Designing a minibinder against a bacterial four helix bundle protein

The target is a four helix bundle protein from bacteria, possibly a single domain of it.

Target sequence: MGAEIRSHRDLRVWQLGMDLAEKIYAVTAAFPRDELYGLTSQLRRAATSIPANIAEGNARHSTREYARHISIALGSLCEVETFLELSQRLKYGDAHAIAQSLTQLAGEGRMLRGLHKSLLTKLRPTTGPNHQPPATSHQPPATSHQPPATSH

Starting binder sequence: MTVFEARREFLRLLIRSDMSEEEKDQLGSAMLLALLRMRKSGASDEEILRFIEEAIARLRERRRRARAA

Structure prediction before any mutation:
């Protein structure tokens, strides 16, 4: 259903990001209380930022703004990775649960990087469909977005 | 005192402080990000320890002033 609004709820990358955020809350519940405003807070903030930025980018009508939000989500993903690895070094939490979270994070990262690359490809600063002749011609051949390839 | 011990002390003082939850979150975040930046730039444990100890001193001074008020 979801009407004709393109809801982020239909995006697999968002759904997995929500699952990951939920898992991070569970993992950090076992962290020492001293970390309340340290790793606990930062992991939870970074993890929720991932699906939040996917949803925000999805709501935009601009490819540039969408790419910008996906870039922010990727930054948050790197933060989650860094903080989970730091948590392992500090021996915080359940080692198995953290390892599972890192595996999920890697999958999310592959999806986000693929999406980001796709968006950036649409944004490449070209002269548009007629980015060809140097100097002179500013009039494209009609509709062709490729040079007349028939020329030999 | 080690970097680990100093960081934990800073966080304990932050928990006990009279700051709002938002201020505590902001300071905790700022400390973590600063430590990560210092590690990336090659800062030694001694440099990082001094940084944390200065932050601890600021929290203790804030608490002293709050109690005097």
């Amino acid at each position: 259903m979801g009407a004709e609004i393109r809801s982020h709820r239909d995006l697999r990358v968002w759904q997995l990001g929500m699952d990951l955020a939920e898992k991070i809350y569970a993992v950090t519940a076992a962290f020492p209380r001293d970390e309340l405003y340290g790793l606990t807070s930062q992991l939870r903030r970074a993890a929720t930022s991932i699906p939040a930025n996917i949803a925000e980018g999805n709501a935009r009508h601009s490819t540039r703004e969408y790419a910008r939000h996906i870039s922010i989500a990727l930054g948050s993903l790197c933060e989650v990775e860094t903080f989970l690895e730091l948590s392992q070094r500090l021996k915080y939490g359940d080692a198995h649960a953290i390892a599972q979270s890192l595996t999920q994070l890697a999958g999310e990262g592959r999806m986000l990087r693929g999406l980001h690359k796709s968006l950036l490809t649409k944004l490449r600063p070209t002269t548009g469909p007629n980015h060809q002749p140097p100097a002179t011609s500013h009039q494209p051949p009609a509709t062709s977005h490729q040079p007349p390839a028939t020329s030999h | 005192m080690t970097v680990f011990e100093a960081r934990r002390e800073f966080l304990r003082l932050l928990i006990r402080s009279d700051m709002s939850e938002e201020e505590k979150d902001q300071l905790g975040s700022a400390m973590l990000l600063a430590l990560l930046r210092m590690r990336k730039s090659g800062a030694s444990d001694e440099e990082i320890l001094r940084f944390i100890e200065e932050a601890i001193a600021r929290l203790r001074e804030r608490r002293r002033r709050a109690r005097a008020a």

All structures here were generated by a model, and all effects on binding were predicted from them rather than measured.

The first step was Phe4Asn + Ile52Val. Phe4, in the binder's first helix, lay against target Leu90, while Ile52, in the third helix, had no lasting contact with the target. Predicted binding was stronger, and this variant became the incumbent, the design that subsequent replacements were made on and compared with. Asn4 still lay against Leu90, Val52 stayed out of the interface, and binder Arg8 gained a contact with target Pro32. An aromatic ring was apparently unnecessary at position 4, although neither replacement could be given the credit alone.

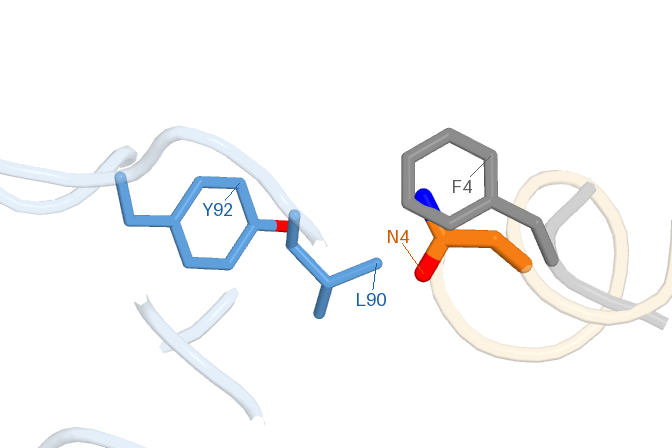
Phe4Asn beside target Leu90 and Tyr92, with the old side chain in gray, the new one in orange and target residues in blue. These views use one predicted model apiece and draw its polar contacts as dashes; only those that persist from model to model count as bonds in the text.

Next came Arg12Tyr + Glu21Ile. Binder Arg12, in the first helix, packed against target Asp34 and formed a salt bridge with it. Glu21, in the second helix, both touched and hydrogen-bonded to target Tyr37. The modelled interface deteriorated sharply, and the incumbent stayed. The binder adopted a different pose, in which Tyr12 hydrogen-bonded to target His8 and touched His8, Arg9, Trp14, Met18 and Ala55, while Ile21 still touched Tyr37. Tyrosine lacks the positive charge that pairs with aspartate, and an isoleucine side chain cannot hydrogen-bond, so either loss may have unsettled the original pose.

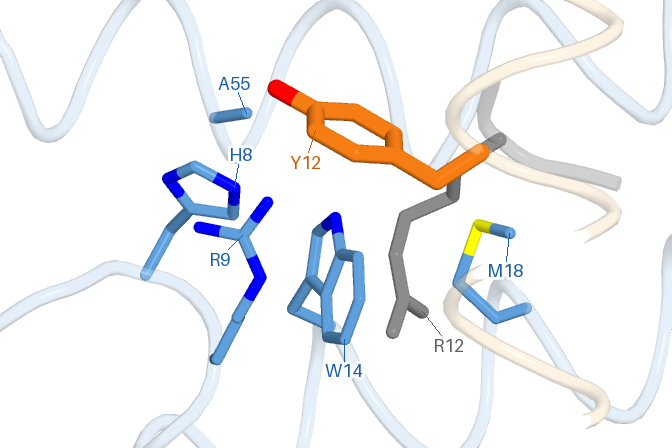
Arg12Tyr with target His8, Arg9, Trp14, Met18 and Ala55, the old binder superimposed on the new pose.

Ser29Gly changed a residue in the binder's second helix that hydrogen-bonded to target Gln42. The modelled interface improved, and the replacement joined the first two in the incumbent. Gly29 only grazed Tyr37 and Gln42. Giving up a hydrogen bond and placing glycine in a helix both usually carry a cost, so the contacts did not explain the gain. Possibly the missing side chain let the helix settle more comfortably against the target.

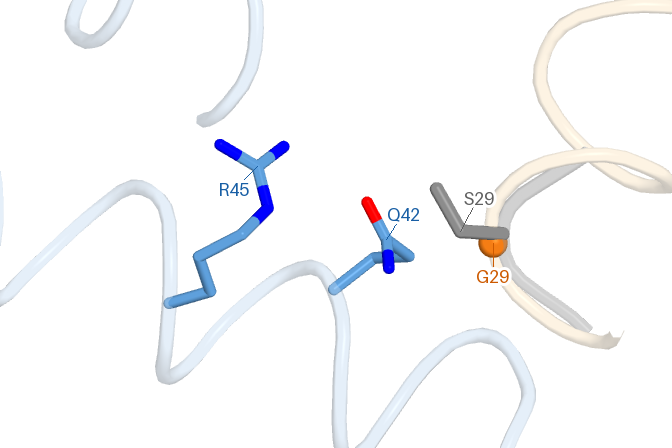
Ser29Gly near target Gln42 and Arg45.

The neighbouring binder position was changed by Gly28Val. Gly28 made only a faint contact with target Tyr37. Predicted binding became much weaker, and the variant, for which no reliable pose emerged, was dropped. A glycine with few contacts can mark a place where two backbones come close, and the branched side chain of valine probably found no room beside the target loop carrying Tyr37 and Gly38.

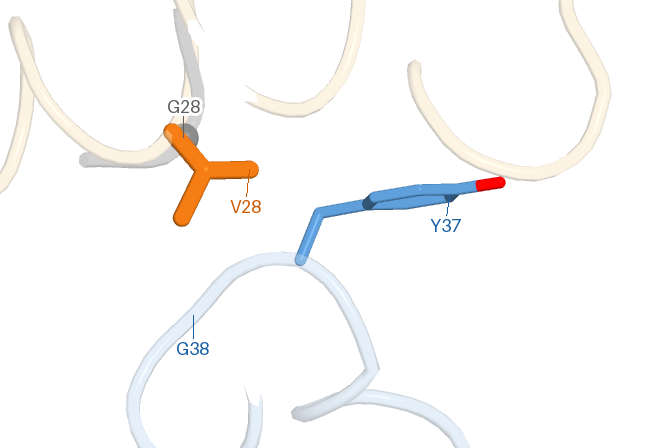
Gly28Val overlaid on the incumbent's pose, near target Tyr37 and Gly38.

In the following step, Arg8Val replaced a first-helix residue that rested against target Pro32 and Asp34 and was salt-bridged to Asp34. The result was a large deterioration of the modelled interface, and Arg8 was kept. The variant could not be placed on the target with confidence. Arginine offers a long stem for packing and a positive tip for an acidic partner, and short, neutral valine presumably could do neither job here.

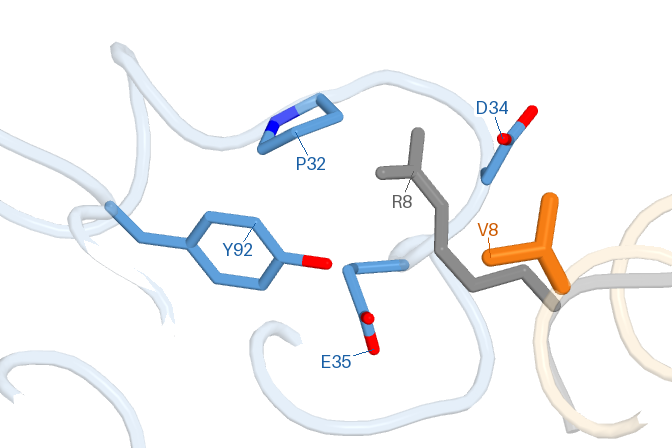
Arg8Val overlaid on the incumbent's pose, with target Pro32, Asp34, Glu35 and Tyr92.

Glu21Asp + Asp25Glu exchanged the lengths of two acidic side chains in the binder's second helix. Glu21 had its hydrogen bond and packing with target Tyr37, and Asp25 hydrogen-bonded to target Ser41. Predicted binding was essentially unchanged, so the incumbent remained. Asp21 kept only the hydrogen bond, while Glu25 left Ser41 and lay against Tyr37. Elsewhere, binder Leu32 reached target Leu39, and Arg8 lost touch with Pro32. The small gains and losses may have cancelled.

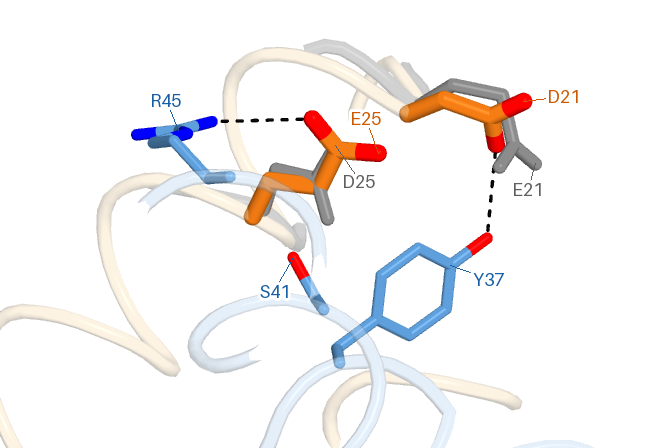
Glu21Asp + Asp25Glu with target Tyr37, Ser41 and Arg45.

Asp25Glu was then made alone, lengthening the binder side chain that hydrogen-bonded to target Ser41. The modelled interface neither improved nor deteriorated appreciably, and Asp25 stayed. Glu25 again traded the bond to Ser41 for packing against Tyr37, which suggested that this hydrogen bond was replaceable.

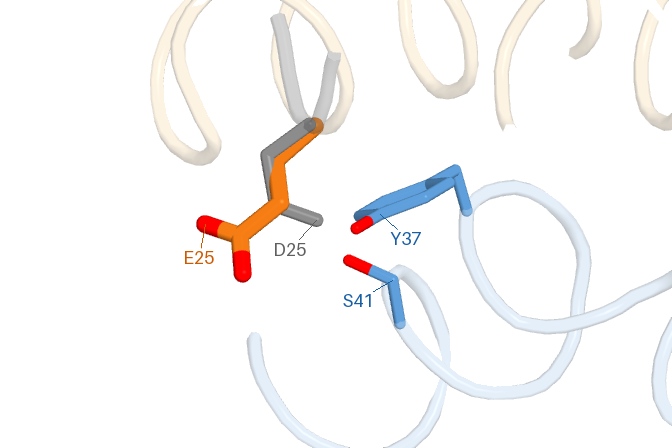
Asp25Glu with target Tyr37 and Ser41.

Leu33Lys put a positive charge in the binder's second helix, where leucine had only brushed target Glu79 and Phe83. It made little difference to predicted binding and was not carried forward. Lys33 formed a salt bridge with Glu79, binder Asp25 formed one with target Arg45, and binder Leu32 touched target Leu39. Salt bridges at the edge of an interface often barely repay the cost of displacing water and restraining flexible side chains, which may be why these brought no benefit.

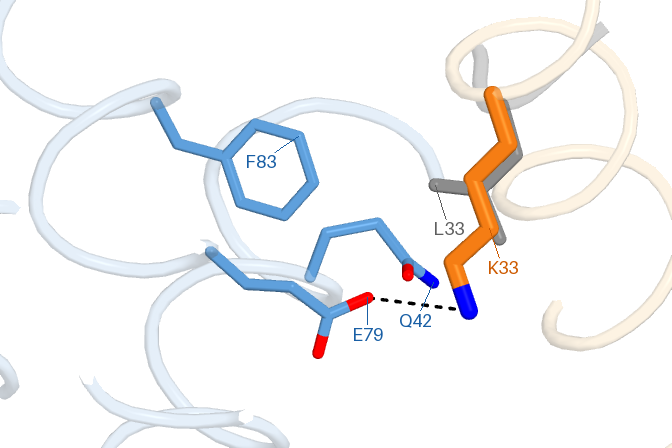
Leu33Lys with target Gln42, Glu79 and Phe83.

Arg8Phe + Ile15Met altered two residues of the binder's first helix. Arg8 had its salt bridge to target Asp34 and packed against Pro32 and Asp34, while Ile15 lay against Asp34 and Tyr37. Predicted binding was far weaker, and the pair was discarded. No dependable pose was found. As with valine, the missing charge at position 8 was a likely cause, although the more flexible methionine at position 15 could have contributed.

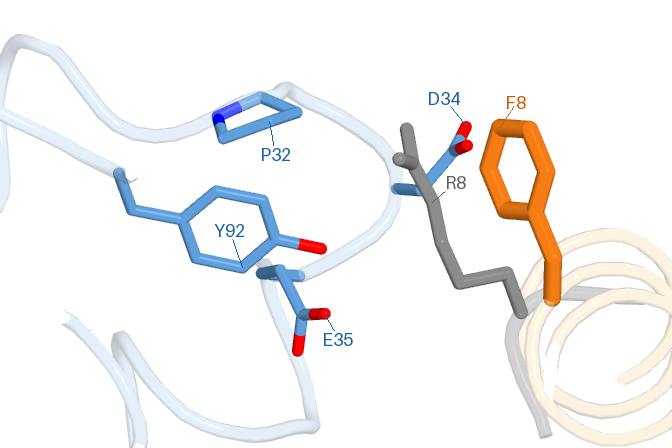
Arg8Phe overlaid on the incumbent's pose, with target Pro32, Asp34, Glu35 and Tyr92.

Glu21Asp by itself shortened the binder side chain that touched and hydrogen-bonded to target Tyr37. The modelled interface held about level, leaving the incumbent in place. Asp21 preserved the hydrogen bond but not the packing, binder Asp25 now lay against Tyr37, and binder Leu32 touched target Leu39. Either acid seemed adequate at position 21, perhaps because both could accept a hydrogen bond from the tyrosine hydroxyl.

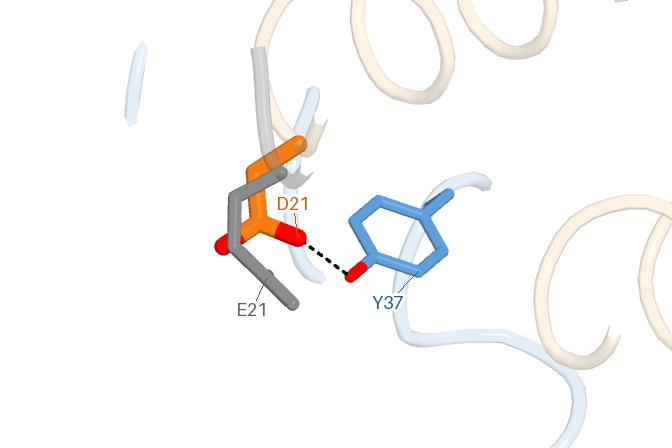
Glu21Asp beside target Tyr37.

With Arg65Ala, the change fell in the binder's third helix, on a residue with no persistent target contact. Predicted binding stayed much as it was, and the replacement was not adopted. Ala65 was likewise out of contact. Alanine suits a helix, and this charge probably lay too far from the target to matter.

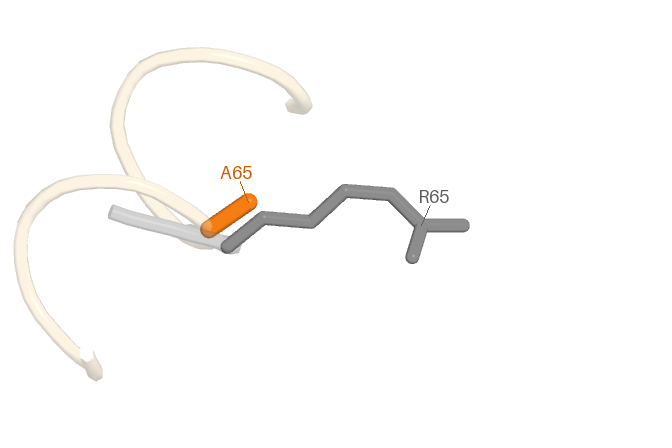
Arg65Ala, with no target residue close enough to be drawn.

Another step combined Arg8Phe + Lys24Leu. Binder Arg8 engaged target Pro32 and Asp34 as before, and Lys24, in the second helix, rested against target Tyr37. The modelled interface deteriorated greatly, and the incumbent was retained. Once more the pose was uncertain. The effect of Lys24Leu could not be separated, but every variant lacking Arg8 had fared similarly, which pointed to the salt bridge with Asp34 as the important loss.

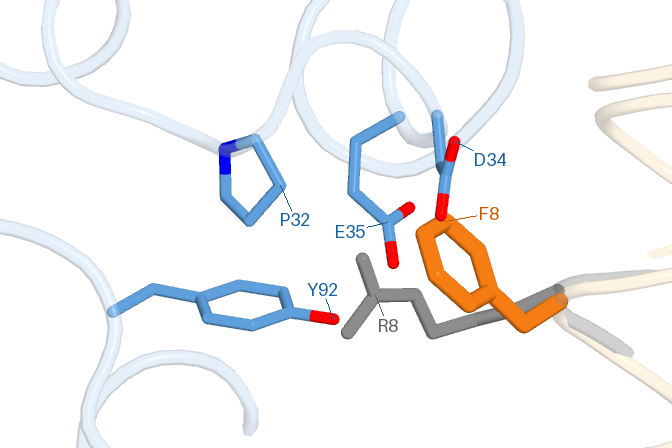
Arg8Phe, from the variant also carrying Lys24Leu, overlaid on the incumbent's pose with target Pro32, Asp34, Glu35 and Tyr92.

Leu32Trp enlarged a residue of the binder's second helix that sat against target Gln42 and Phe83. Predicted binding weakened considerably, so Leu32 stayed. Trp32 kept those neighbours and also reached Gly38 and Leu39, while binder Glu21 no longer packed against Tyr37. The bulky indole may have wedged the helix out of its preferred seating. Touching more of the target did not amount to fitting it better.

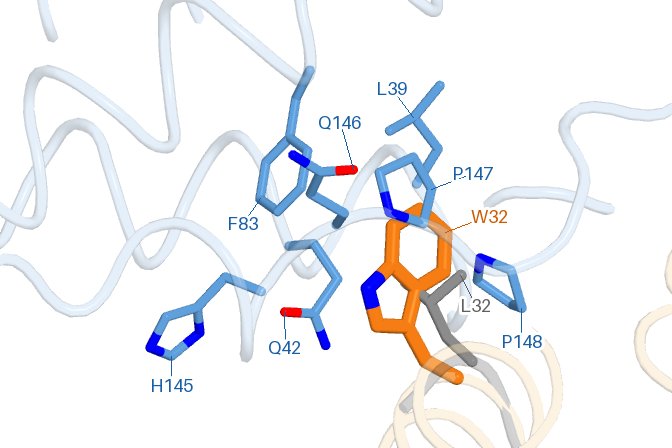
Leu32Trp with target Leu39, Gln42 and Phe83, the old binder superimposed on the new pose.

Arg7Pro replaced the residue of the binder's first helix that formed a salt bridge with target Glu35. A steep deterioration of the modelled interface followed, and the variant was set aside. It had no trustworthy pose. Proline removed the charge and also lacks the backbone amide hydrogen used within a helix, so the lost salt bridge, a distorted helix or both could have been responsible.

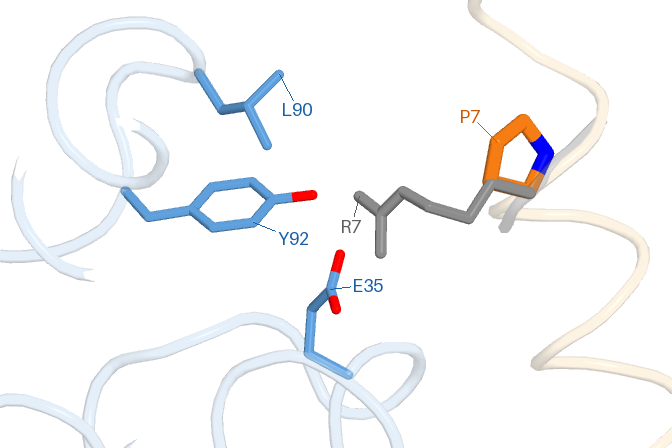
Arg7Pro overlaid on the incumbent's pose, with target Glu35, Leu90 and Tyr92.

Leu36Arg changed a residue in the binder's second helix that lay against target Phe83. The variant was predicted to bind much more weakly and was not kept. The model could not settle on a pose for it. Although target Glu79 was nearby as a possible partner for arginine, the site apparently favored a nonpolar side chain over the phenyl ring.

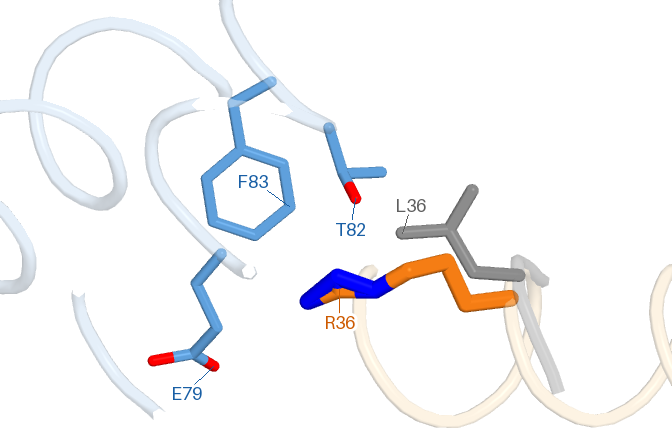
Leu36Arg overlaid on the incumbent's pose, with target Glu79, Thr82 and Phe83.

Arg12His + Leu14Phe returned to the binder's first helix. Arg12 was packed against and salt-bridged to target Asp34, while Leu14 scarcely reached target Tyr37. The modelled interface deteriorated markedly, and the incumbent stood. No convincing pose was obtained. Histidine is shorter than arginine and mostly neutral, so it probably could not maintain the salt bridge, and Phe14 may have added crowding. Both losses of Arg12 had come with a second replacement, so its importance remained an inference.

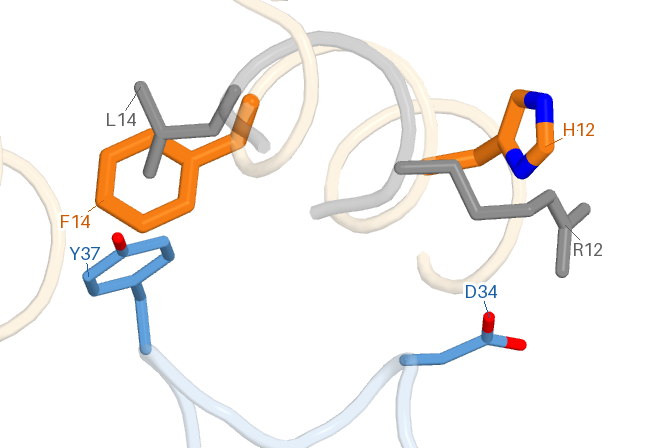
Arg12His + Leu14Phe overlaid on the incumbent's pose, with target Asp34 and Tyr37.

Arg7Ser + Gly29Ala changed both of the binder's contacting helices. Arg7 was salt-bridged to target Glu35, and Gly29 lightly touched target Tyr37 and Gln42. Predicted binding came out far weaker, and neither replacement was retained. The binder's placement was again doubtful. Since position 29 had earlier accommodated serine, alanine seemed unlikely to explain so large a change, making the lost charge at position 7 the likelier cause.

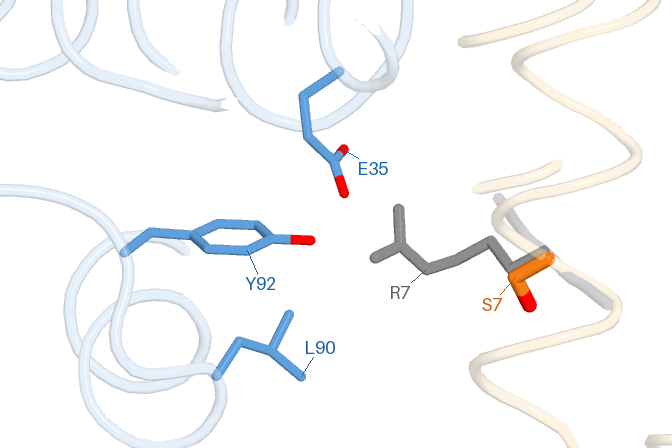
Arg7Ser overlaid on the incumbent's pose, with target Glu35, Leu90 and Tyr92.

The best design overall therefore carried Phe4Asn + Ser29Gly + Ile52Val. Its predicted binding was stronger than that of the starting design, and its interface was modelled with confidence.

Final binder sequence: MTVNEARREFLRLLIRSDMSEEEKDQLGGAMLLALLRMRKSGASDEEILRFVEEAIARLRERRRRARAA

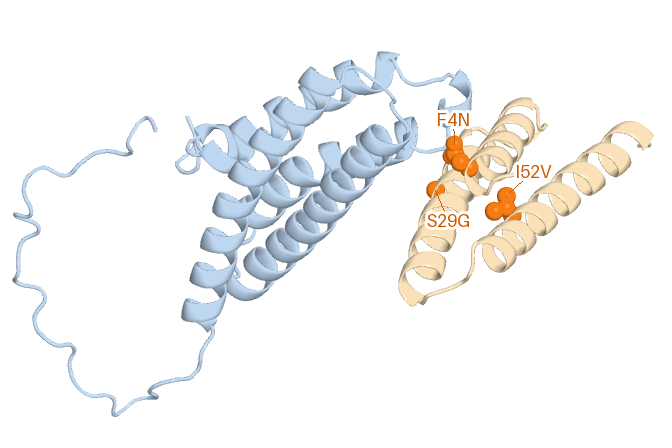
The whole final complex, with the target in pale blue, the binder in pale orange and the side chains that differ from the start as orange spheres.

For this target, the predictions favored positive side chains facing Asp34 and Glu35. Binder Arg7, Arg8 and Arg12 supplied them, with the clearest evidence for Arg8, while Leu11 and Ile15 packed alongside. Around target Tyr37 and Ser41, either acid served at binder positions 21 and 25, and Lys24 lay against the tyrosine. Glycine was preferred at positions 28 and 29, and leucine at positions 32 and 36 against target Phe83.

The predictions argued against removing those arginines, putting proline in the first helix, adding bulk at position 28 or 32, and placing a positive charge at position 36. An extra salt bridge from position 33 offered no predicted gain. The favored binder paired its charges with the target's acidic patch and kept its other contacting side chains small enough to fit closely.